# Substitutions in a minibinder against an ECF sigma factor

The target was an RNA polymerase sigma-24 subunit of the ECF subfamily, from Herpetosiphonaceae. Its binding site was largely helical, combining nonpolar side chains with several arginines.

Target sequence: MKTHALALPATTSPPDTVDWQAVYAAFQPRVYNLCLYAVGDRTHAEDLTSTIFLEIWRCRTRYVTTKGAISTWIFTIAHRVVGHHLRQKRPATPLTEATTLPDTTNVETLVERRAVIAALLPHLRQLSVEEHKLIALKYGAGLTNRDIATVLDLTESTVGTHLHRLVVRLRRVLGVYPYGD

Starting binder, 69 residues in four helices: SDKEYFEKMVQDNIDEFKKTGDPGPIVGLLALVAPFQPVDPDSEDANIVLDALDKAGVWKSFVEALLKA

Predicted complex (target, then binder):
């Protein structure tokens, strides 16, 4: 059994080594969710997750444990791989299946989920790559604004402002109707 | 499994919205549903998200929170 088990390379080379099996187990689901938010498809998300963890493994000896921020290091690698993937993809141009919400949208008639989705979906599809990455880090991978700022080389305040602007943009989409009396 | 983890992530975002009133977590879930290319309107993942939002009863409160933001 020991000879065929999922044996990872030994971590004994540096005296202060990370348990990379535990890191994989702890971070694989969060990296997968990041990828799913980025590519929107489980099969491609699984492939991209595997690519990311191969890169993490290749670079593992460059992680300096005295920094103490392994999650930041992991998501910095993950974000870069996701970014390279997104730059290689061209958005599919919707042909006949794309829908734009008709100008008949009425907040009083948005009482069911389909009406809300129809109102917001065209605008959600127009989010930038940077907005998708921000959403993926925040809500997919569950990073704090501080950690996102480190990963993206931004200030925490800028991360917060960008997340808020996304919400305001979608409010503007619905804001043709009176805000409560 | 991946499905169970996905469902937990969906519920965690709903719970965060309920706790804070911040519509951001729900916007994130809807953005996840929206950017599928090619689009499958009946995808399992989209249905998991939408059914969870229905079960949580958060559509009205989400719209109110979004309009207030």
């Amino acid at each position: 059994m020991k000879t065929h088990a999922l044996a990872l390379p030994a971590t004994t080379s540096p005296p202060d080594t990370v348990d990379w099996q535990a890191v994989y187990a702890a971070f694989q689901p969060r990296v997968y969710n990041l990828c799913l938010y980025a590519v929107g498809d489980r099969t491609h998300a699984e492939d991209l997750t595997s690519t990311i963890f191969l890169e993490i493994w290749r670079c593992r000896t460059r992680y300096v444990t005295t920094k103490g921020a392994i999650s930041t290091w992991i998501f910095t690698i993950a974000h870069r791989v996701v970014g390279h993937h997104l730059r290689q993809k061209r958005p599919a141009t919707p042909l006949t299946e794309a829908t734009t919400l008709p100008d008949t949208t009425n907040v009083e008639t948005l009482v069911e989920r389909r009406a809300v989705i129809a109102a917001l979906l065209p605008h959600l599809r127009q989010l930038s790559v940077e907005e998708h990455k921000l959403i993926a880090l925040k809500y997919g991978a569950g990073l704090t604004n501080r950690d996102i700022a480190t990963v993206l080389d931004l200030t925490e305040s800028t991360v917060g402002t960008h997340l808020h602007r996304l919400v305001v943009r979608l409010r503007r989409v619905l804001g043709v109707y009176p805000y409560g009396d | 499994s991946d499905k169970e983890y996905f469902e937990k992530m969906v519920q965690d975002n709903i719970d965060e919205f309920k706790k804070t009133g911040d519509p951001g977590p729900i916007v994130g879930l809807l953005a996840l549903v929206a950017p599928f290319q090619p689009v499958d309107p009946d995808s399992e993942d989209a249905n998991i998200v939408l059914d969870a939002l229905d079960k949580a009863g958060v559509w009205k409160s989400f719209v109110e929170a979004l309009l207030k933001a």

All structures and outcomes were computed, and none was confirmed by experiment. Each mutant was built from, and compared with, the best binder so far, called the working design.

## F62G

Binder F62, in helix 4, rested against target V116 and L120. I'd call F62G a heavy loser for predicted binding. Glycine made no lasting contact, so removing the ring probably left this nonpolar patch uncovered and may also have destabilized the helix.

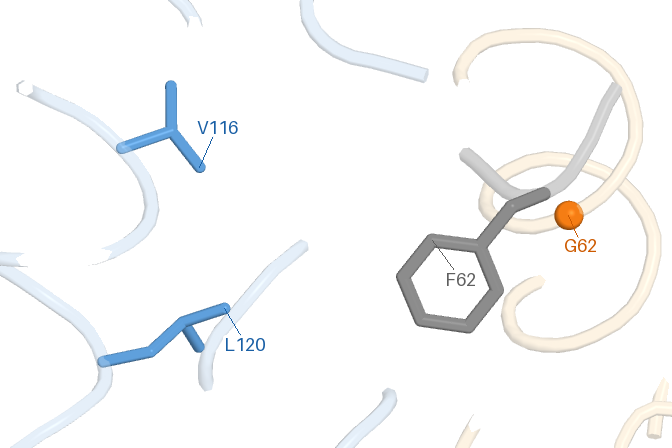
F62G beside target V116 and L120, with the old side chain gray, the new residue orange and target residues blue. Each close-up shows one of several predicted models, with close polar atoms joined by dashes; the description keeps to bonds found in a majority of the models.

## Y5L/V27W

Y5 in helix 1 touched target P29 and N33, while V27 in helix 2 met target L170. For this binder, Y5L/V27W was predicted to hinder binding severely. On the target, leucine exchanged N33 for Y32, and tryptophan reached L124, L127, I135, L166 and L170. The larger ring may have crowded the site, although losing the tyrosine could also be responsible.

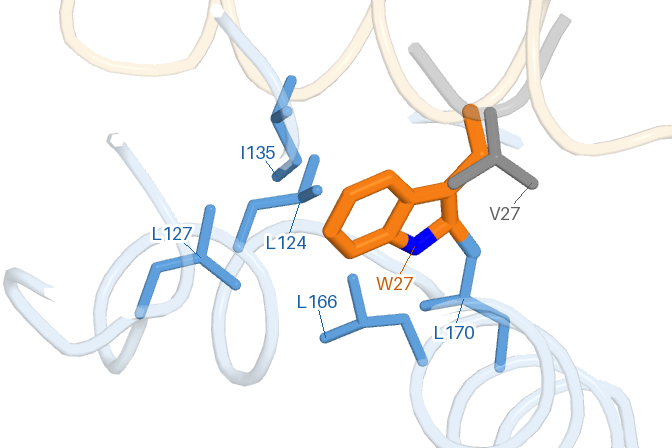
V27W among target L124, L127, I135, L166 and L170.

## D51G

D51 in helix 3 only grazed target R113. With D51G, the modelled association seemed to hold. Glycine lost that marginal contact, which apparently contributed little. The starting binder remained the working design.

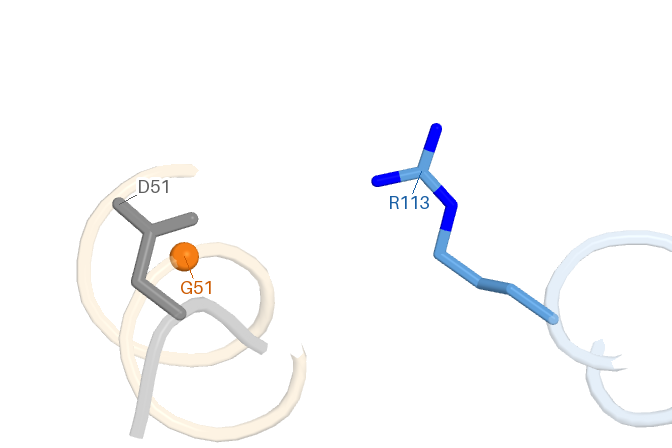
D51G near target R113.

## V39I/A69K

Binder V39 in helix 2 had no stable partner, and the terminal A69 brushed target V167 and R171. The computed verdict on V39I/A69K was a probable wash. Neither new side chain engaged the target, which likely explains the result, and neither was kept.

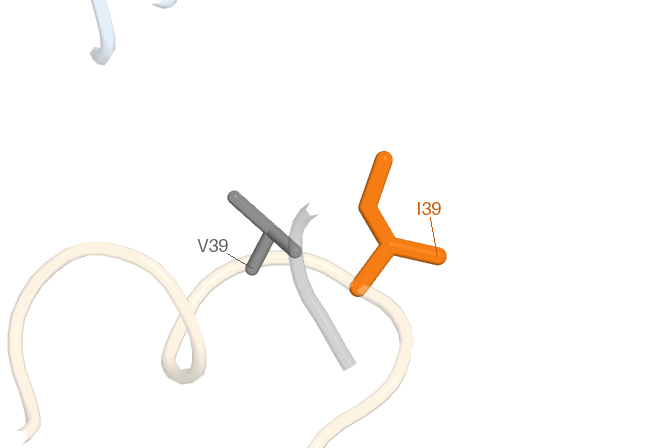
V39I, with the old binder overlaid on the new pose and no target residue close enough to draw.

## E44W

E44 in helix 3 formed a salt bridge with target R42. In the E44W mutant, predicted recognition of the target was better. Tryptophan lay against the same arginine, perhaps benefiting from the attraction between an aromatic ring and a positive charge. This mutant became the working design.

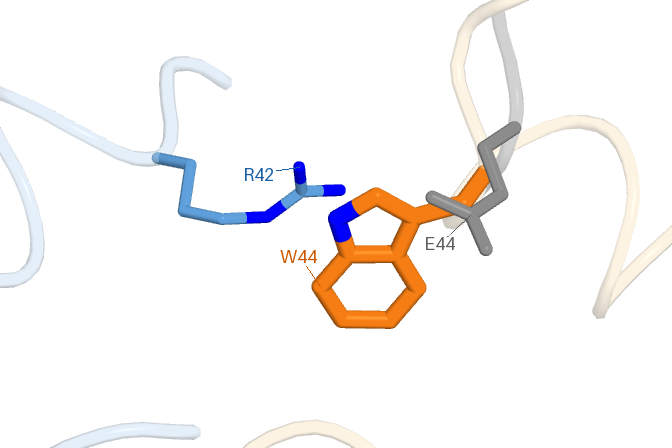
E44W beside target R42.

## Q37S

Q37 in helix 2 lightly touched target L95 and R125. On this prediction, Q37S would make binding no different. Serine had no persistent contact, suggesting that the glutamine's contacts were dispensable. The substitution was not retained.

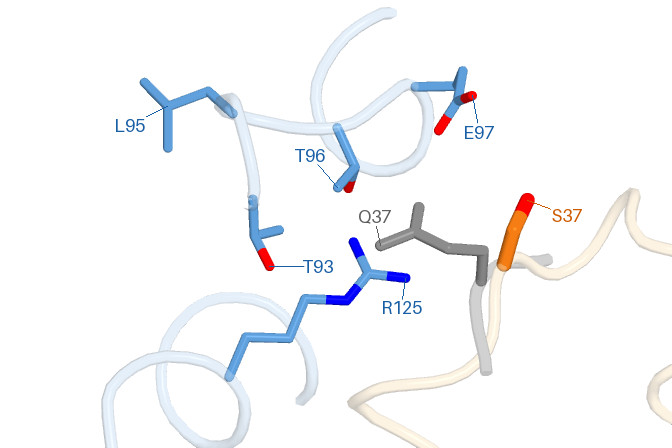
Q37S with target T93, L95, T96, E97 and R125.

## D54L/E64S

D54 in helix 3 made a salt bridge with target R113, whereas E64 in helix 4 had no regular partner. I'd call D54L/E64S a loser for predicted binding. Leucine only skimmed the arginine, and serine stayed unengaged. The lost charge pair was the likeliest cause, though neither substitution was tested alone.

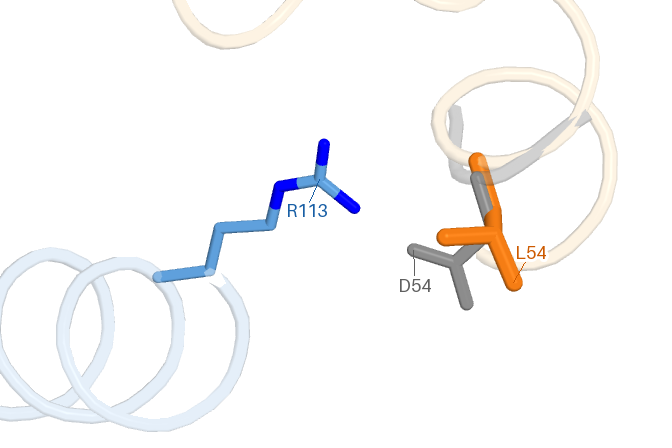
D54L beside target R113.

## G28A/L32I/Q37H

In helix 2, G28 grazed target Y37, I135 and Y139, L32 sat against target L36 and Y37, and Q37 brushed target L95 and R125. For this binder, the combination was expected to hinder binding greatly. Alanine pressed on target Y37 and Y139, isoleucine lost target L36, and histidine reached target I117 and L121, with a backbone hydrogen bond to R125. The added methyl or isoleucine's branching may have disturbed a close fit, but histidine could not be cleared of blame.

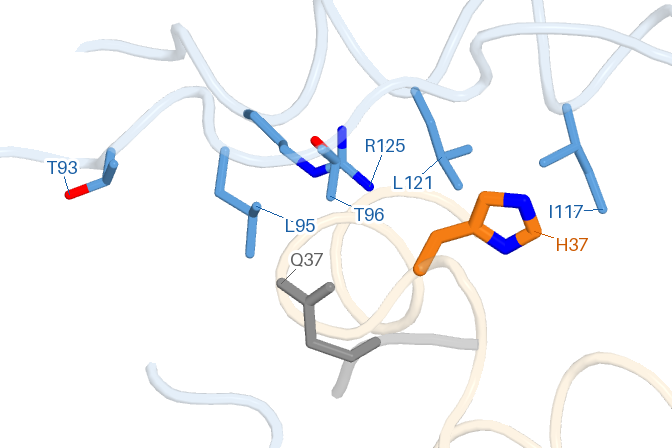
Q37H with target T93, L95, T96, I117, L121 and R125.

## V39N

Binder V39 still lacked a firm contact. With V39N, the computed association seemed unchanged. Asparagine just reached target P102, presumably too lightly to matter, and the working design kept valine.

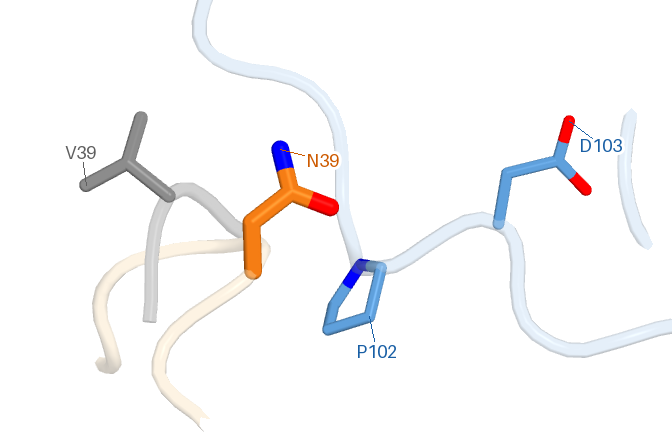
V39N near target P102 and D103, with the old binder overlaid on the new pose.

## P38S

P38 in helix 2 made no consistent contact with the target. For P38S, the prediction was a probable wash. Serine found no partner either, suggesting a peripheral position, and it was not adopted.

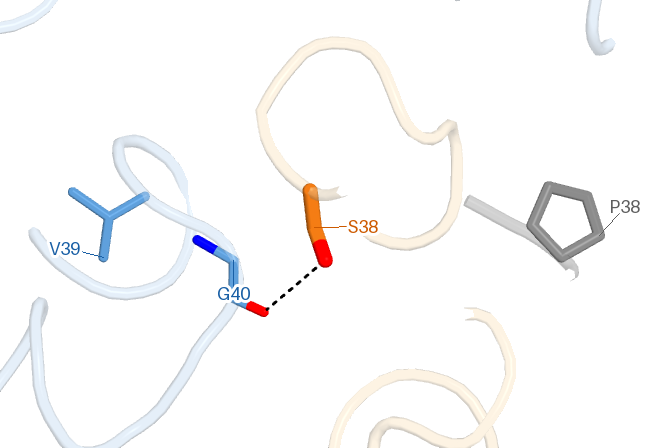
P38S near target V39 and G40, with the old binder overlaid on the new pose.

## D2Y/F36L/V39N

D2 in helix 1 touched target Y32 and lay near the like charge of target E46. In helix 2, F36 covered target G40 and D41, while binder V39 remained unengaged. In this mutant, modelled recognition was better, and all three substitutions entered the working design.

Tyrosine hydrogen-bonded to target Q28 and lay against Y32 and E46, and binder Y5 also gained a hydrogen bond to Q28. Leucine retained target G40, and asparagine found no steady partner. Replacing charge repulsion with packing and hydrogen bonds plausibly helped, although D2Y was never isolated.

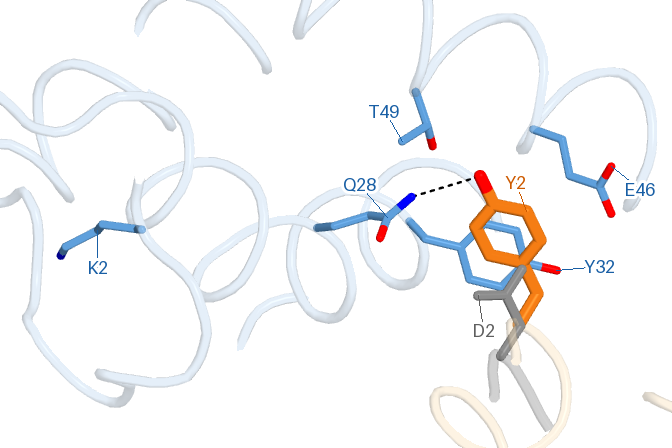
D2Y among target K2, Q28, Y32, E46 and T49.

## P35V/W44E

P35 in helix 2 scarcely touched target P94, and W44 leaned on target R42. On this prediction, P35V/W44E would make binding stronger, and both substitutions were carried forward.

Valine met target H132, and glutamate restored the original salt bridge. Nearby, binder V33 gained target L121, binder L36 met target L36, and binder N39 hydrogen-bonded to the backbone of target V39. Removing the rigid proline may have let this segment settle. Since tryptophan had earlier outperformed glutamate at position 44, the reversion itself need not have helped.

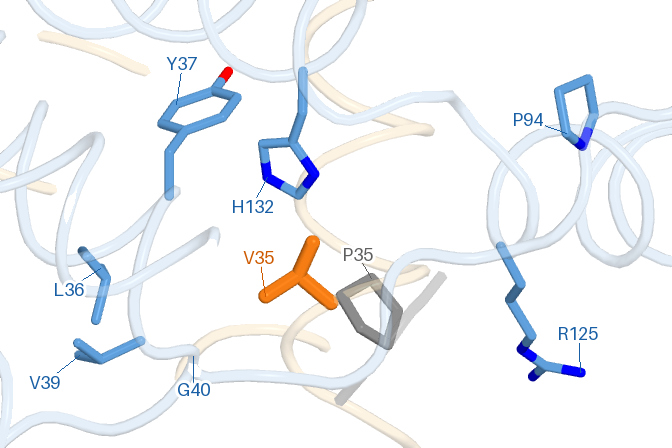
P35V with target L36, Y37, V39, G40, P94, R125 and H132.

## G24L/I48T/K68E

G24 in helix 2 grazed target Y139, I48 in helix 3 brushed target R42, and K68 in helix 4 had no stable partner. I'd call this trio neutral for predicted binding, and it was set aside. Leucine contacted target Y139, L163 and V167, threonine disengaged, and glutamate just reached target R171. Losses elsewhere, including binder L66's contact with target V167, may have offset the new packing.

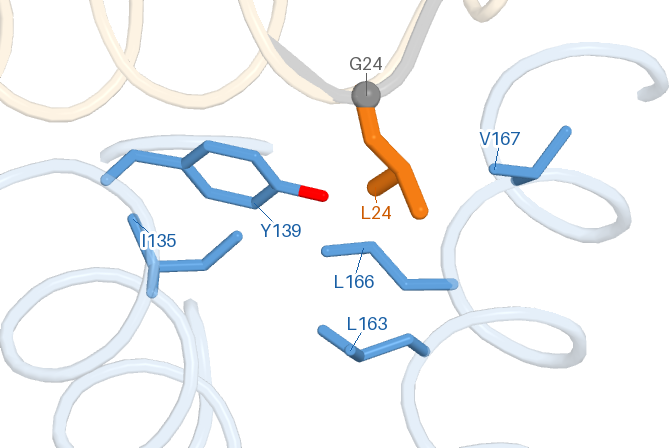
G24L among target I135, Y139, L163, L166 and V167.

## L36A/L50N/L67K

Binder L36 in helix 2 contacted target L36 and G40, L50 in helix 3 met target R113 and I117, and L67 in helix 4 met target L174. For this binder, replacing all three was predicted to hinder binding. On the target, alanine kept only G40, asparagine kept only R113, and lysine merely grazed R171. Reduced nonpolar packing probably explained the decline, though each position's share was unknown.

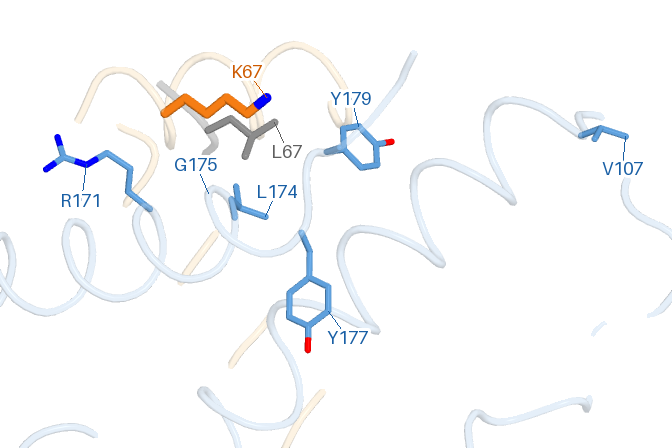
L67K with target V107, R171, L174, G175, Y177 and Y179.

## V27E/E44D/D45S

V27 in helix 2 touched target L166 and L170, while E44 and D45 in helix 3 both formed salt bridges with target R42. With V27E/E44D/D45S, the modelled association seemed to hold, and the working design was unchanged. Glutamate kept both leucine contacts and added target V167. Aspartate hardly reached R42, but serine hydrogen-bonded to it. The contacts did not readily explain why losing both salt bridges was tolerated.

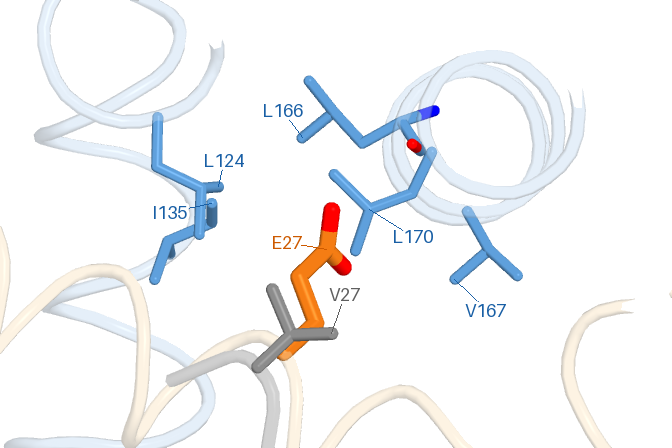
V27E among target L124, I135, L166, V167 and L170.

## The final design: D2Y/P35V/F36L/V39N

The best design came from the P35V/W44E mutant and was predicted to bind far better than the start, with a confidently modelled interface.

Final sequence: SYKEYFEKMVQDNIDEFKKTGDPGPIVGLLALVAVLQPNDPDSEDANIVLDALDKAGVWKSFVEALLKA

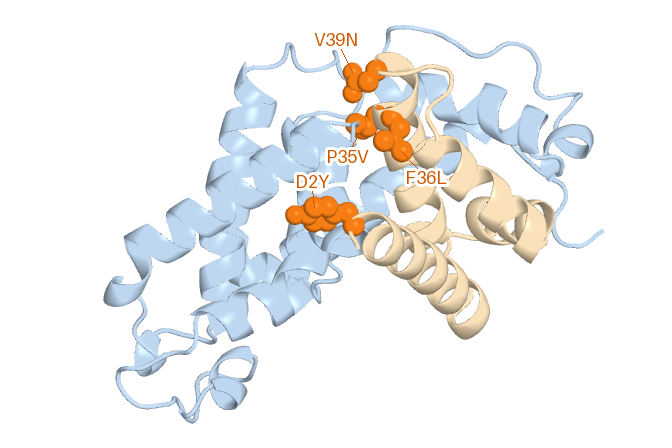
The final complex, with the target pale blue, the binder pale orange and side chains that differ from the start as orange spheres.

The predictions favor a binder that covers this target's nonpolar surfaces. The clearest case was a large hydrophobic side chain at binder position 62, against target V116 and L120. Leucines at binder positions 36, 50 and 67 were supported as a group, while W59 and L66 made nonpolar contacts but were never varied.

They also favor binder Y2 near target Q28 and E46, binder V35 against target H132, and an acid at position 54 facing target R113, each inferred from combined substitutions. Opposite target R42, position 44 accepted glutamate, though tryptophan did better in the direct comparison. Binder positions 38, 39 and 51 tolerated the substitutions tried.

The predictions argue against stripping away nonpolar side chains, and for caution with extra bulk along helix 2: the mutants containing V27W or G28A and Q37H gained contacts yet fared far worse.